Designing a nanobody against a Collinsella DUF559 protein

The target is a DUF559 domain-containing protein from an unclassified Collinsella, possibly just one domain of it.

Target sequence: MRYGNRFIAVSQLVPLGAASPFEVEAYLLLALPRSLGGEGFCGIELNVEVMLSTSARAIVGKSRVYIDLLLFSPDGRRQVAIECQGKASHGRAGDGLRDADRMTALQAMGYDVILLTHRQISDEDRFRAIVKAVCRMLDAEYRDKSSDEQRAETLLRSELFVDWTKLGVIDGKMPVRHKTARSWTAAVLSE

Starting nanobody: QVQLQESGGGLVQAGDSLRLSCTTSGSIDSINRIGWFRQAPGEEREFGASITRNGIPFYADSVKGRFTISRDNAKNTVYLQMNSLKAEDTAVYYCAAIRNGPSFGEEAIDYWGQGTQVTVSS

Structure prediction before any mutation:
Amino acid sequence: MRYGNRFIAVSQLVPLGAASPFEVEAYLLLALPRSLGGEGFCGIELNVEVMLSTSARAIVGKSRVYIDLLLFSPDGRRQVAIECQGKASHGRAGDGLRDADRMTALQAMGYDVILLTHRQISDEDRFRAIVKAVCRMLDAEYRDKSSDEQRAETLLRSELFVDWTKLGVIDGKMPVRHKTARSWTAAVLSE
Amino acid sequence: QVQLQESGGGLVQAGDSLRLSCTTSGSIDSINRIGWFRQAPGEEREFGASITRNGIPFYADSVKGRFTISRDNAKNTVYLQMNSLKAEDTAVYYCAAIRNGPSFGEEAIDYWGQGTQVTVSS
Repeated sequence: MRYGNRFIAVSQLVPLGAASPFEVEAYLLLALPRSLGGEGFCGIELNVEVMLSTSARAIVGKSRVYIDLLLFSPDGRRQVAIECQGKASHGRAGDGLRDADRMTALQAMGYDVILLTHRQISDEDRFRAIVKAVCRMLDAEYRDKSSDEQRAETLLRSELFVDWTKLGVIDGKMPVRHKTARSWTAAVLSE
Repeated sequence: QVQLQESGGGLVQAGDSLRLSCTTSGSIDSINRIGWFRQAPGEEREFGASITRNGIPFYADSVKGRFTISRDNAKNTVYLQMNSLKAEDTAVYYCAAIRNGPSFGEEAIDYWGQGTQVTVSS
């Protein structure tokens, strides 16, 4: 299966809201067409600002929070907030507590919230279960992937899930430029 | 406290176009989602279209492809361009907005306009 110039063009459409490699991986796996290895969800917004109600502000001590990925049903009547647990939360309790407060605040606002962990996204079976849960929350039917679609997903995943420590990430920071994204695309698009 | 003011309703012929406006009394940026419901004679009020603060539009199946919702943040205004109007589009059109939260169902609406009549004659 070839991922020629079409995959490069599609991967370059990741909105400027993505703040981390994890958010980019999640976006691509959810938004890309099934023929390219994704799930084909439409209308995903990144880094969505939410003004909090008075009661939700009491939970987090802030006037607003940002949703990492917000998915909409086609008619816009249903939404699912996906919160990506970042790599920085490993071994840092302060960020973990703040993540729980963000989830509780969003739930108090009436959002359906899924906390997406690295373990869940990196395992095809676990991610499939998350996608099925998203479909249920959006009142949408999950269709099983064909063999071609499964192969496309496996190939996409082989490009997305790289060891960031081996890609020149120092002190837990992203590389200065996004050569990693270009690298992923070039490797996937090899003929 | 946000007030919504509709304009642009009227009597038109089937096949015509009409543009509705909804102006907010404050910055539209403070509104999470704004749009239009409509109520035909003898029927319940139903969703027509909406647009998120970030500009993502949603439409009821009955108007998709014929209606276009848009927003002009500098004018604190949302527009509903209605093309290829049909007799069944005859209704009172209400601007509706939520300040925050995910639901845009009728019961979740924080602010309603007064409504503007659209009548499509055949």

The site spans target strand residues between G43 and M51, along with F72 and Q79, the loop S73–R78, and M109–D112. Numbering runs sequentially along each chain, without an antibody scheme. Structures and binding effects alike are computed predictions and may be mistaken. Every replacement is made in the binder and compared with the baseline, the best design so far.

1. True or false: F58→M + P102→K is predicted to favor binding. F58, in CDR2, rests against target F72, D75 and G76. P102, in CDR3, lies against target Q79, G110 and Y111, its backbone hydrogen-bonding to Q79. Result: False; predicted binding suffers greatly. No reliable docking emerges, and either replacement could be responsible.

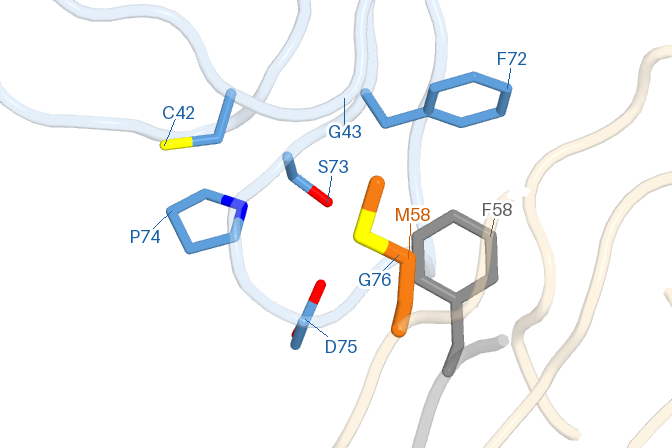
F58→M near target F72, D75 and G76, with the old side chain gray, the new one orange and target residues blue. The close-ups each come from a single predicted structure, whose polar contacts are dashed; only those that persist from model to model count as bonds in the text.

2. Is N54→H + F58→K predicted to strengthen or weaken binding? N54, in CDR2, only grazes target E45 and V48, while F58 covers target F72 and the adjoining loop. Result: Predicted to weaken it greatly. The binder's placement becomes uncertain. Trading an aromatic ring for a charge may be costly, but histidine's part is unknown.

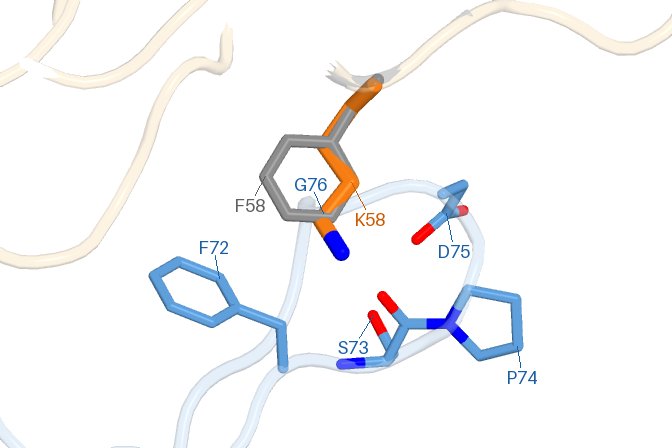
F58→K laid onto the earlier design's pose, beside target F72–G76.

3. Should R33→F + N54→Y go into affinity maturation? R33, in CDR1, leans on target G76 and hydrogen-bonds to its backbone; N54 brushes target E45 and V48. Result: No; it seems to undermine predicted binding severely. The model finds no convincing arrangement. Phenylalanine cannot make arginine's hydrogen bond, though tyrosine may also contribute.

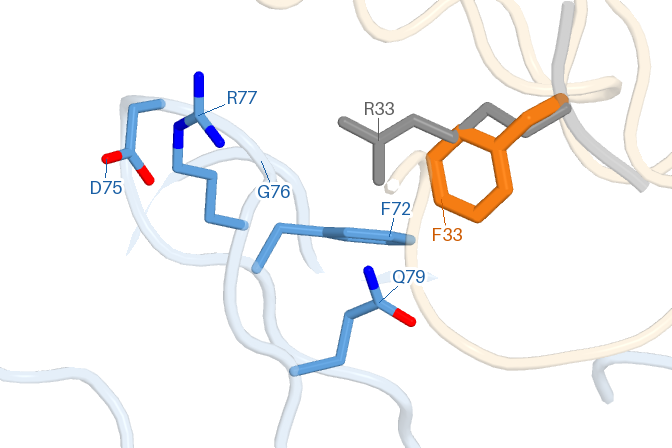
R33→F near target F72, G76 and Q79.

4. True or false: N54→R + S103→N is expected to favor binding. N54 skims target E45 and V48, and S103, in CDR3, has no lasting target contact. Result: True; predicted binding improves, and this becomes the baseline. R54 lies along target E45 and hydrogen-bonds to the backbone of L46 and N47, while N103 finds no steady partner. Arginine's reach and hydrogen-bond donors probably suit this acidic strand, although the replacements are not tested separately.

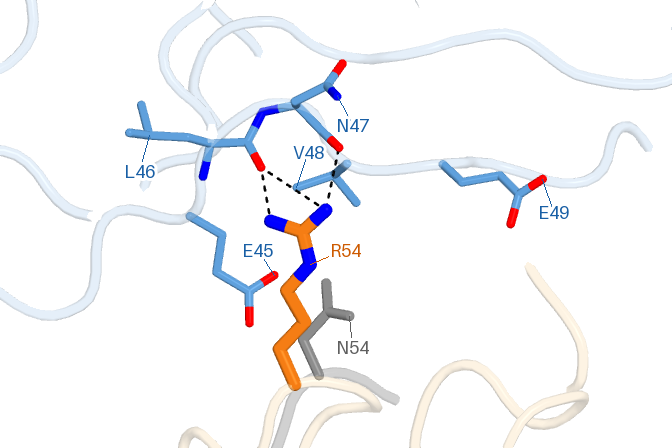
N54→R beside target E45, L46 and N47.

5. Does R33→L strengthen or weaken predicted binding? R33 holds the backbone of target G76. Result: It weakens it greatly. Leucine merely grazes target F72 and Q79, and the binder shifts. R53 loses its salt bridge to target E49, and N100 loses hold of target M51 and M109. R33 thus appears to help position the whole binder.

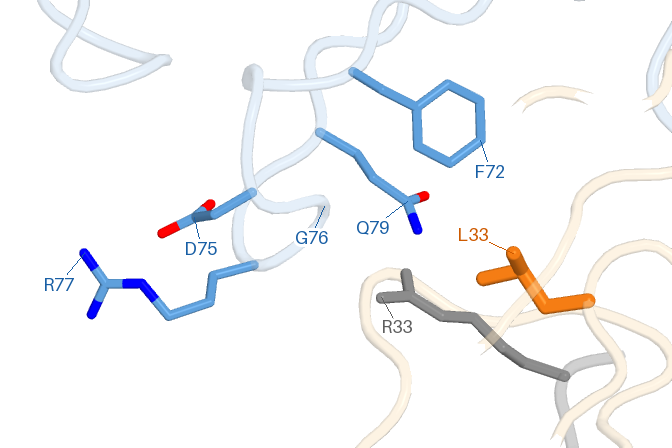
R33→L near target F72, G76 and Q79.

6. Does F58→I belong in the maturation round? F58 sits against target F72, P74, D75 and G76. Result: No; predicted binding falls sharply. The binder has no dependable placement. This lone replacement suggests that hydrophobicity is insufficient and that the flat ring matters, consistent with the methionine and lysine variants.

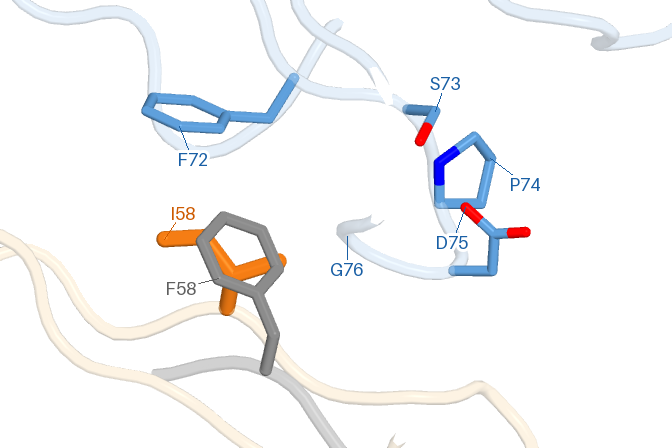
F58→I beside target F72–G76.

7. True or false: T52→N + N100→F would favor modelled binding. T52, in CDR2, hydrogen-bonds to target E45 and touches F72. N100, in CDR3, bonds to the backbone of target M51 and touches M109. Result: False; predicted binding is about the same, and the baseline stays. N52 retains only the E45 bond, while F100 spreads over target M51, L52, S53 and M109. The binder shifts: N32 engages target V50 and M51, but R33 releases target G76 and R53 loses a bond to the target E49 backbone. Gains and losses may cancel.

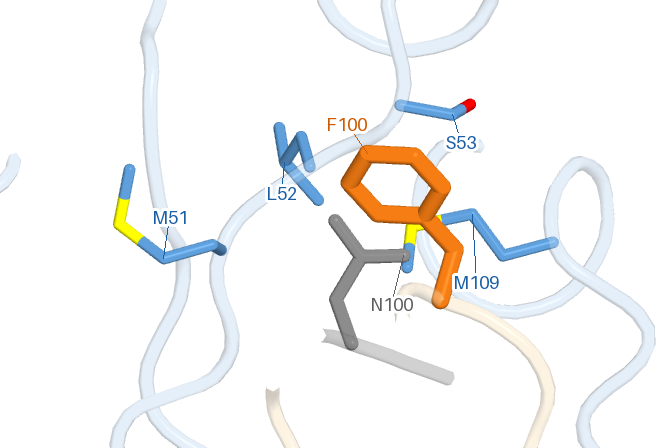
N100→F near target M51, L52, S53 and M109.

8. Is Y59→N + P102→Y expected to strengthen or weaken binding? Y59, in CDR2, has no steady target contact; P102 nestles against target Q79, G110 and Y111. Result: Expected to weaken it greatly. No trustworthy complex forms in the model. Like lysine earlier, tyrosine may be too large at 102, though neither is tested alone.

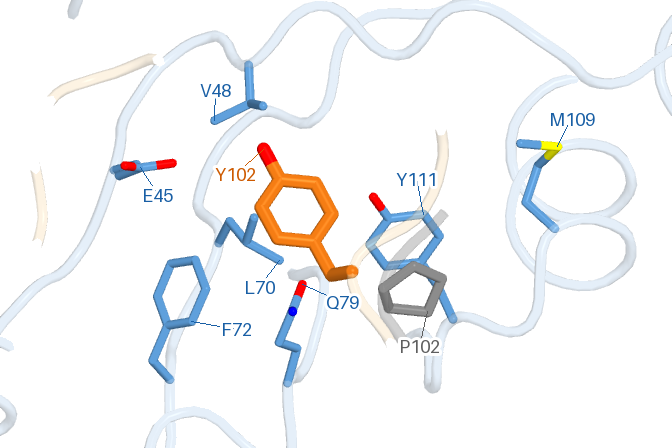
P102→Y laid onto the earlier design's pose, near target F72, Q79, M109 and Y111.

9. Should N32→Q go forward to maturation? N32, in CDR1, just brushes target Y111. Result: Yes; it seems to boost predicted binding and joins the baseline. Q32 lightly touches target V48, E49, V50 and Y111. Extra length may help it reach the strand, but such faint contacts explain little.

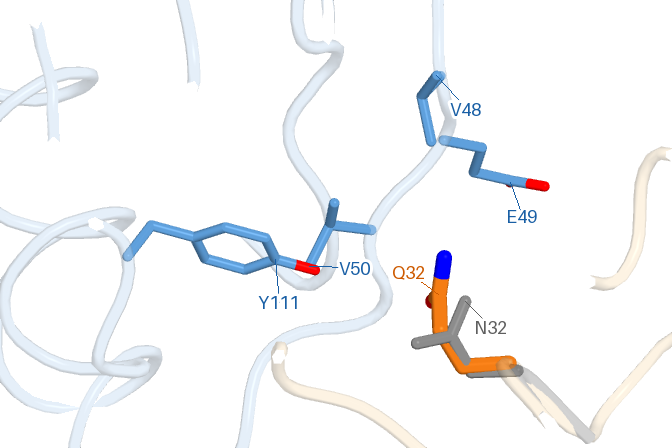
N32→Q near target V48, E49, V50 and Y111.

10. True or false: P102→G + G105→L is predicted to favor binding. P102 meets target Q79, G110 and Y111, while G105, also in CDR3, has no stable partner. Result: True; predicted binding improves, and both are kept. G102 only skims target Q79 and G110, and the G101 backbone now bonds to Q79. L105 and framework F47 settle against target R77. R33 gains contact with target F72, while N100 loses its bond to target M51. Glycine may let the loop resettle while leucine covers arginine's hydrocarbon stem.

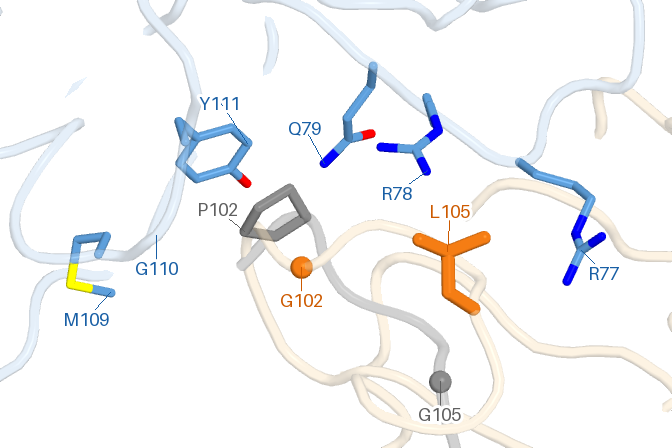
P102→G + G105→L near target R77, Q79, G110 and Y111.

11. Will L105→G + E106→D strengthen or weaken modelled binding? L105 presses against target R77, which its CDR3 neighbor E106 grazes. Result: Predicted to weaken it, so the baseline stays. G105 hardly reaches R77, D106 has no steady contact, and N103 loses a bond to the target Q79 backbone. Covering R77 probably matters, though both side chains shrink together.

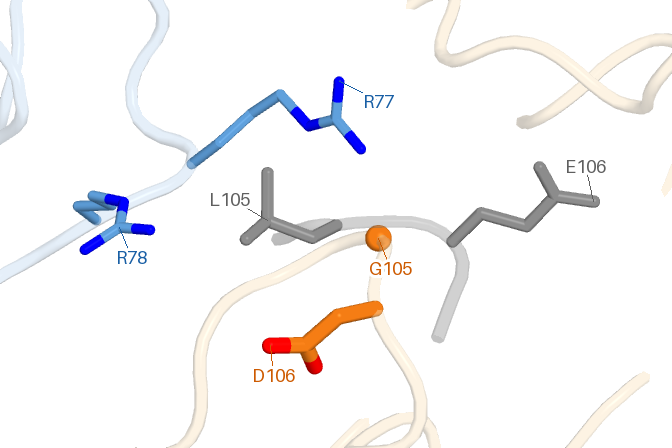
L105→G + E106→D beside target R77 and R78.

12. Should Y59→M enter the maturation round? Y59 now brushes target D75. Result: Optional; predicted binding seems unaffected, and Y59 stays. Methionine makes no lasting target contact, suggesting that tyrosine's light touch contributes little.

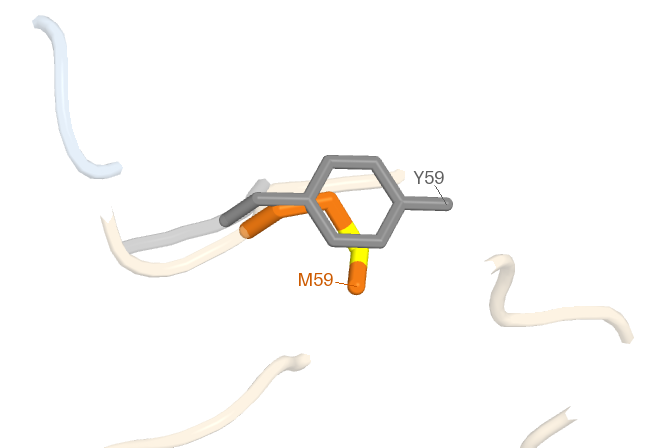
Y59→M, with no target residue near enough to draw.

13. True or false: I56→L would favor computed binding. I56, in CDR2, rests on target G43 and E45. Result: True; predicted binding improves, making this the baseline. Leucine keeps target E45 and exchanges G43 for F72. Branching farther from the backbone probably brings its nonpolar tip against that ring.

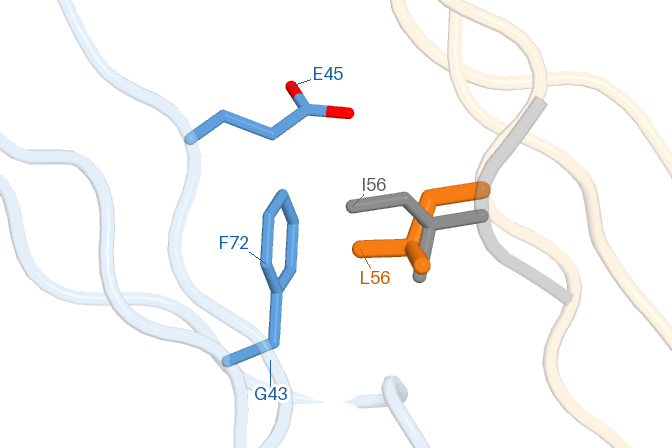
I56→L near target G43, E45 and F72.

14. Is R33→K + L105→R predicted to strengthen or weaken binding? R33 touches target F72 and bonds to the G76 backbone; L105 covers target R77. Result: Predicted to weaken it greatly. K33 preserves both interactions, but R105 scarcely meets R77, and binder F104 loses its contact there too. Repulsion between the arginines is plausible, though lysine may share the blame.

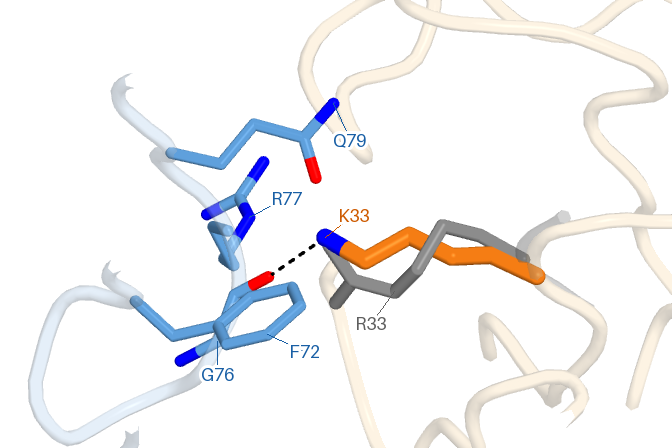
R33→K near target F72, G76, R77 and Q79.

15. Does R53→K + N100→G merit a place in maturation? R53, in CDR2, forms a salt bridge with target E49, and N100 leans on target M109. Result: Optional; predicted binding holds about level, and neither is adopted. K53 keeps the salt bridge. G100 grazes target Q79, M109 and Y111, and the G102 backbone gains a bond to Q79. Either positive side chain seems to serve at 53, and the new bond may offset the lost packing.

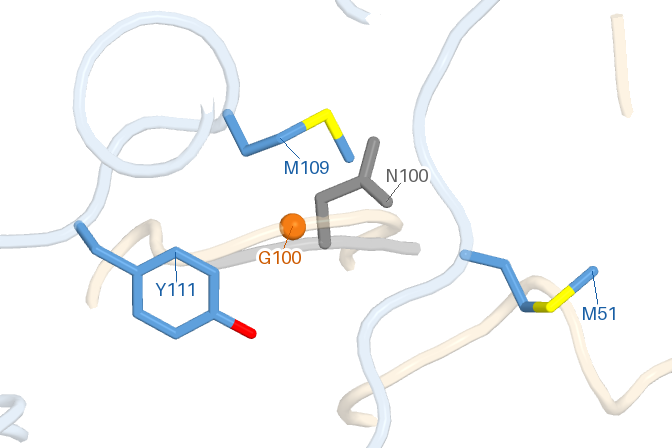
N100→G near target M51, M109 and Y111.

16. True or false: Y59→T is expected to favor binding. Y59 has no steady target contact in this baseline. Result: False; predicted binding is essentially unchanged, and Y59 stays. Threonine finds no partner either. This position appears tolerant, which points toward P102→Y as the likelier cause of the loss in variant 8.

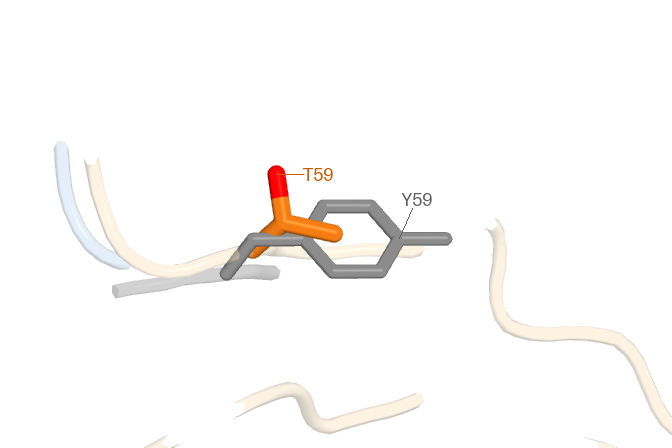
Y59→T, with no target residue close enough to be shown.

The best design is variant 13, carrying N32→Q + N54→R + I56→L + P102→G + S103→N + G105→L. It is predicted to bind far better than the start, with a confidently modelled interface.

Final nanobody: QVQLQESGGGLVQAGDSLRLSCTTSGSIDSIQRIGWFRQAPGEEREFGASITRRGLPFYADSVKGRFTISRDNAKNTVYLQMNSLKAEDTAVYYCAAIRNGGNFLEEAIDYWGQGTQVTVSS

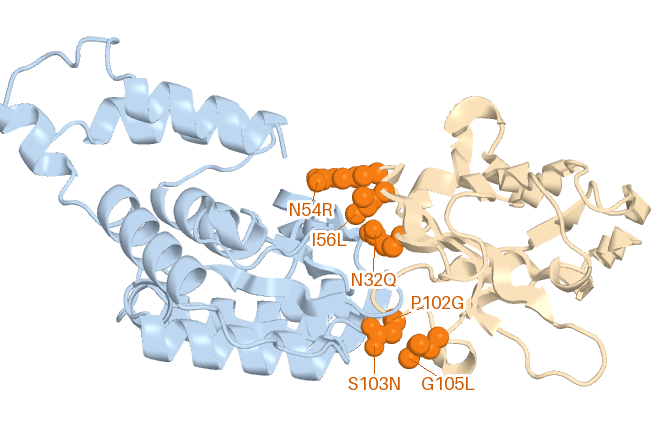
The final complex, with the target pale blue, the binder pale orange and side chains that differ from the start as orange spheres.

What does this target want? Around target F72 and G76, the predictions favor an aromatic ring at binder position 58, leucine at 56 and a long hydrogen-bond donor at 33, with arginine the best supported. Along the acidic strand they favor polar partners: T52 for target E45, a positive charge at 53 for target E49, R54 for the backbone of target L46 and N47, and Q32, which in the final model bonds to the target E49 backbone.

In CDR3 they favor glycine at 102 together with leucine at 105. G101 then bonds to target Q79 and M109, N103 meets target R78 and Q79, and F104, L105 and framework F47 gather around target R77. Positions 59 and 100 appear more forgiving.

The predictions argue against losing the ring at 58 or placing a nonpolar residue at 33. On evidence from paired replacements only, they also discourage large side chains at 102 and either glycine or a positive charge at 105.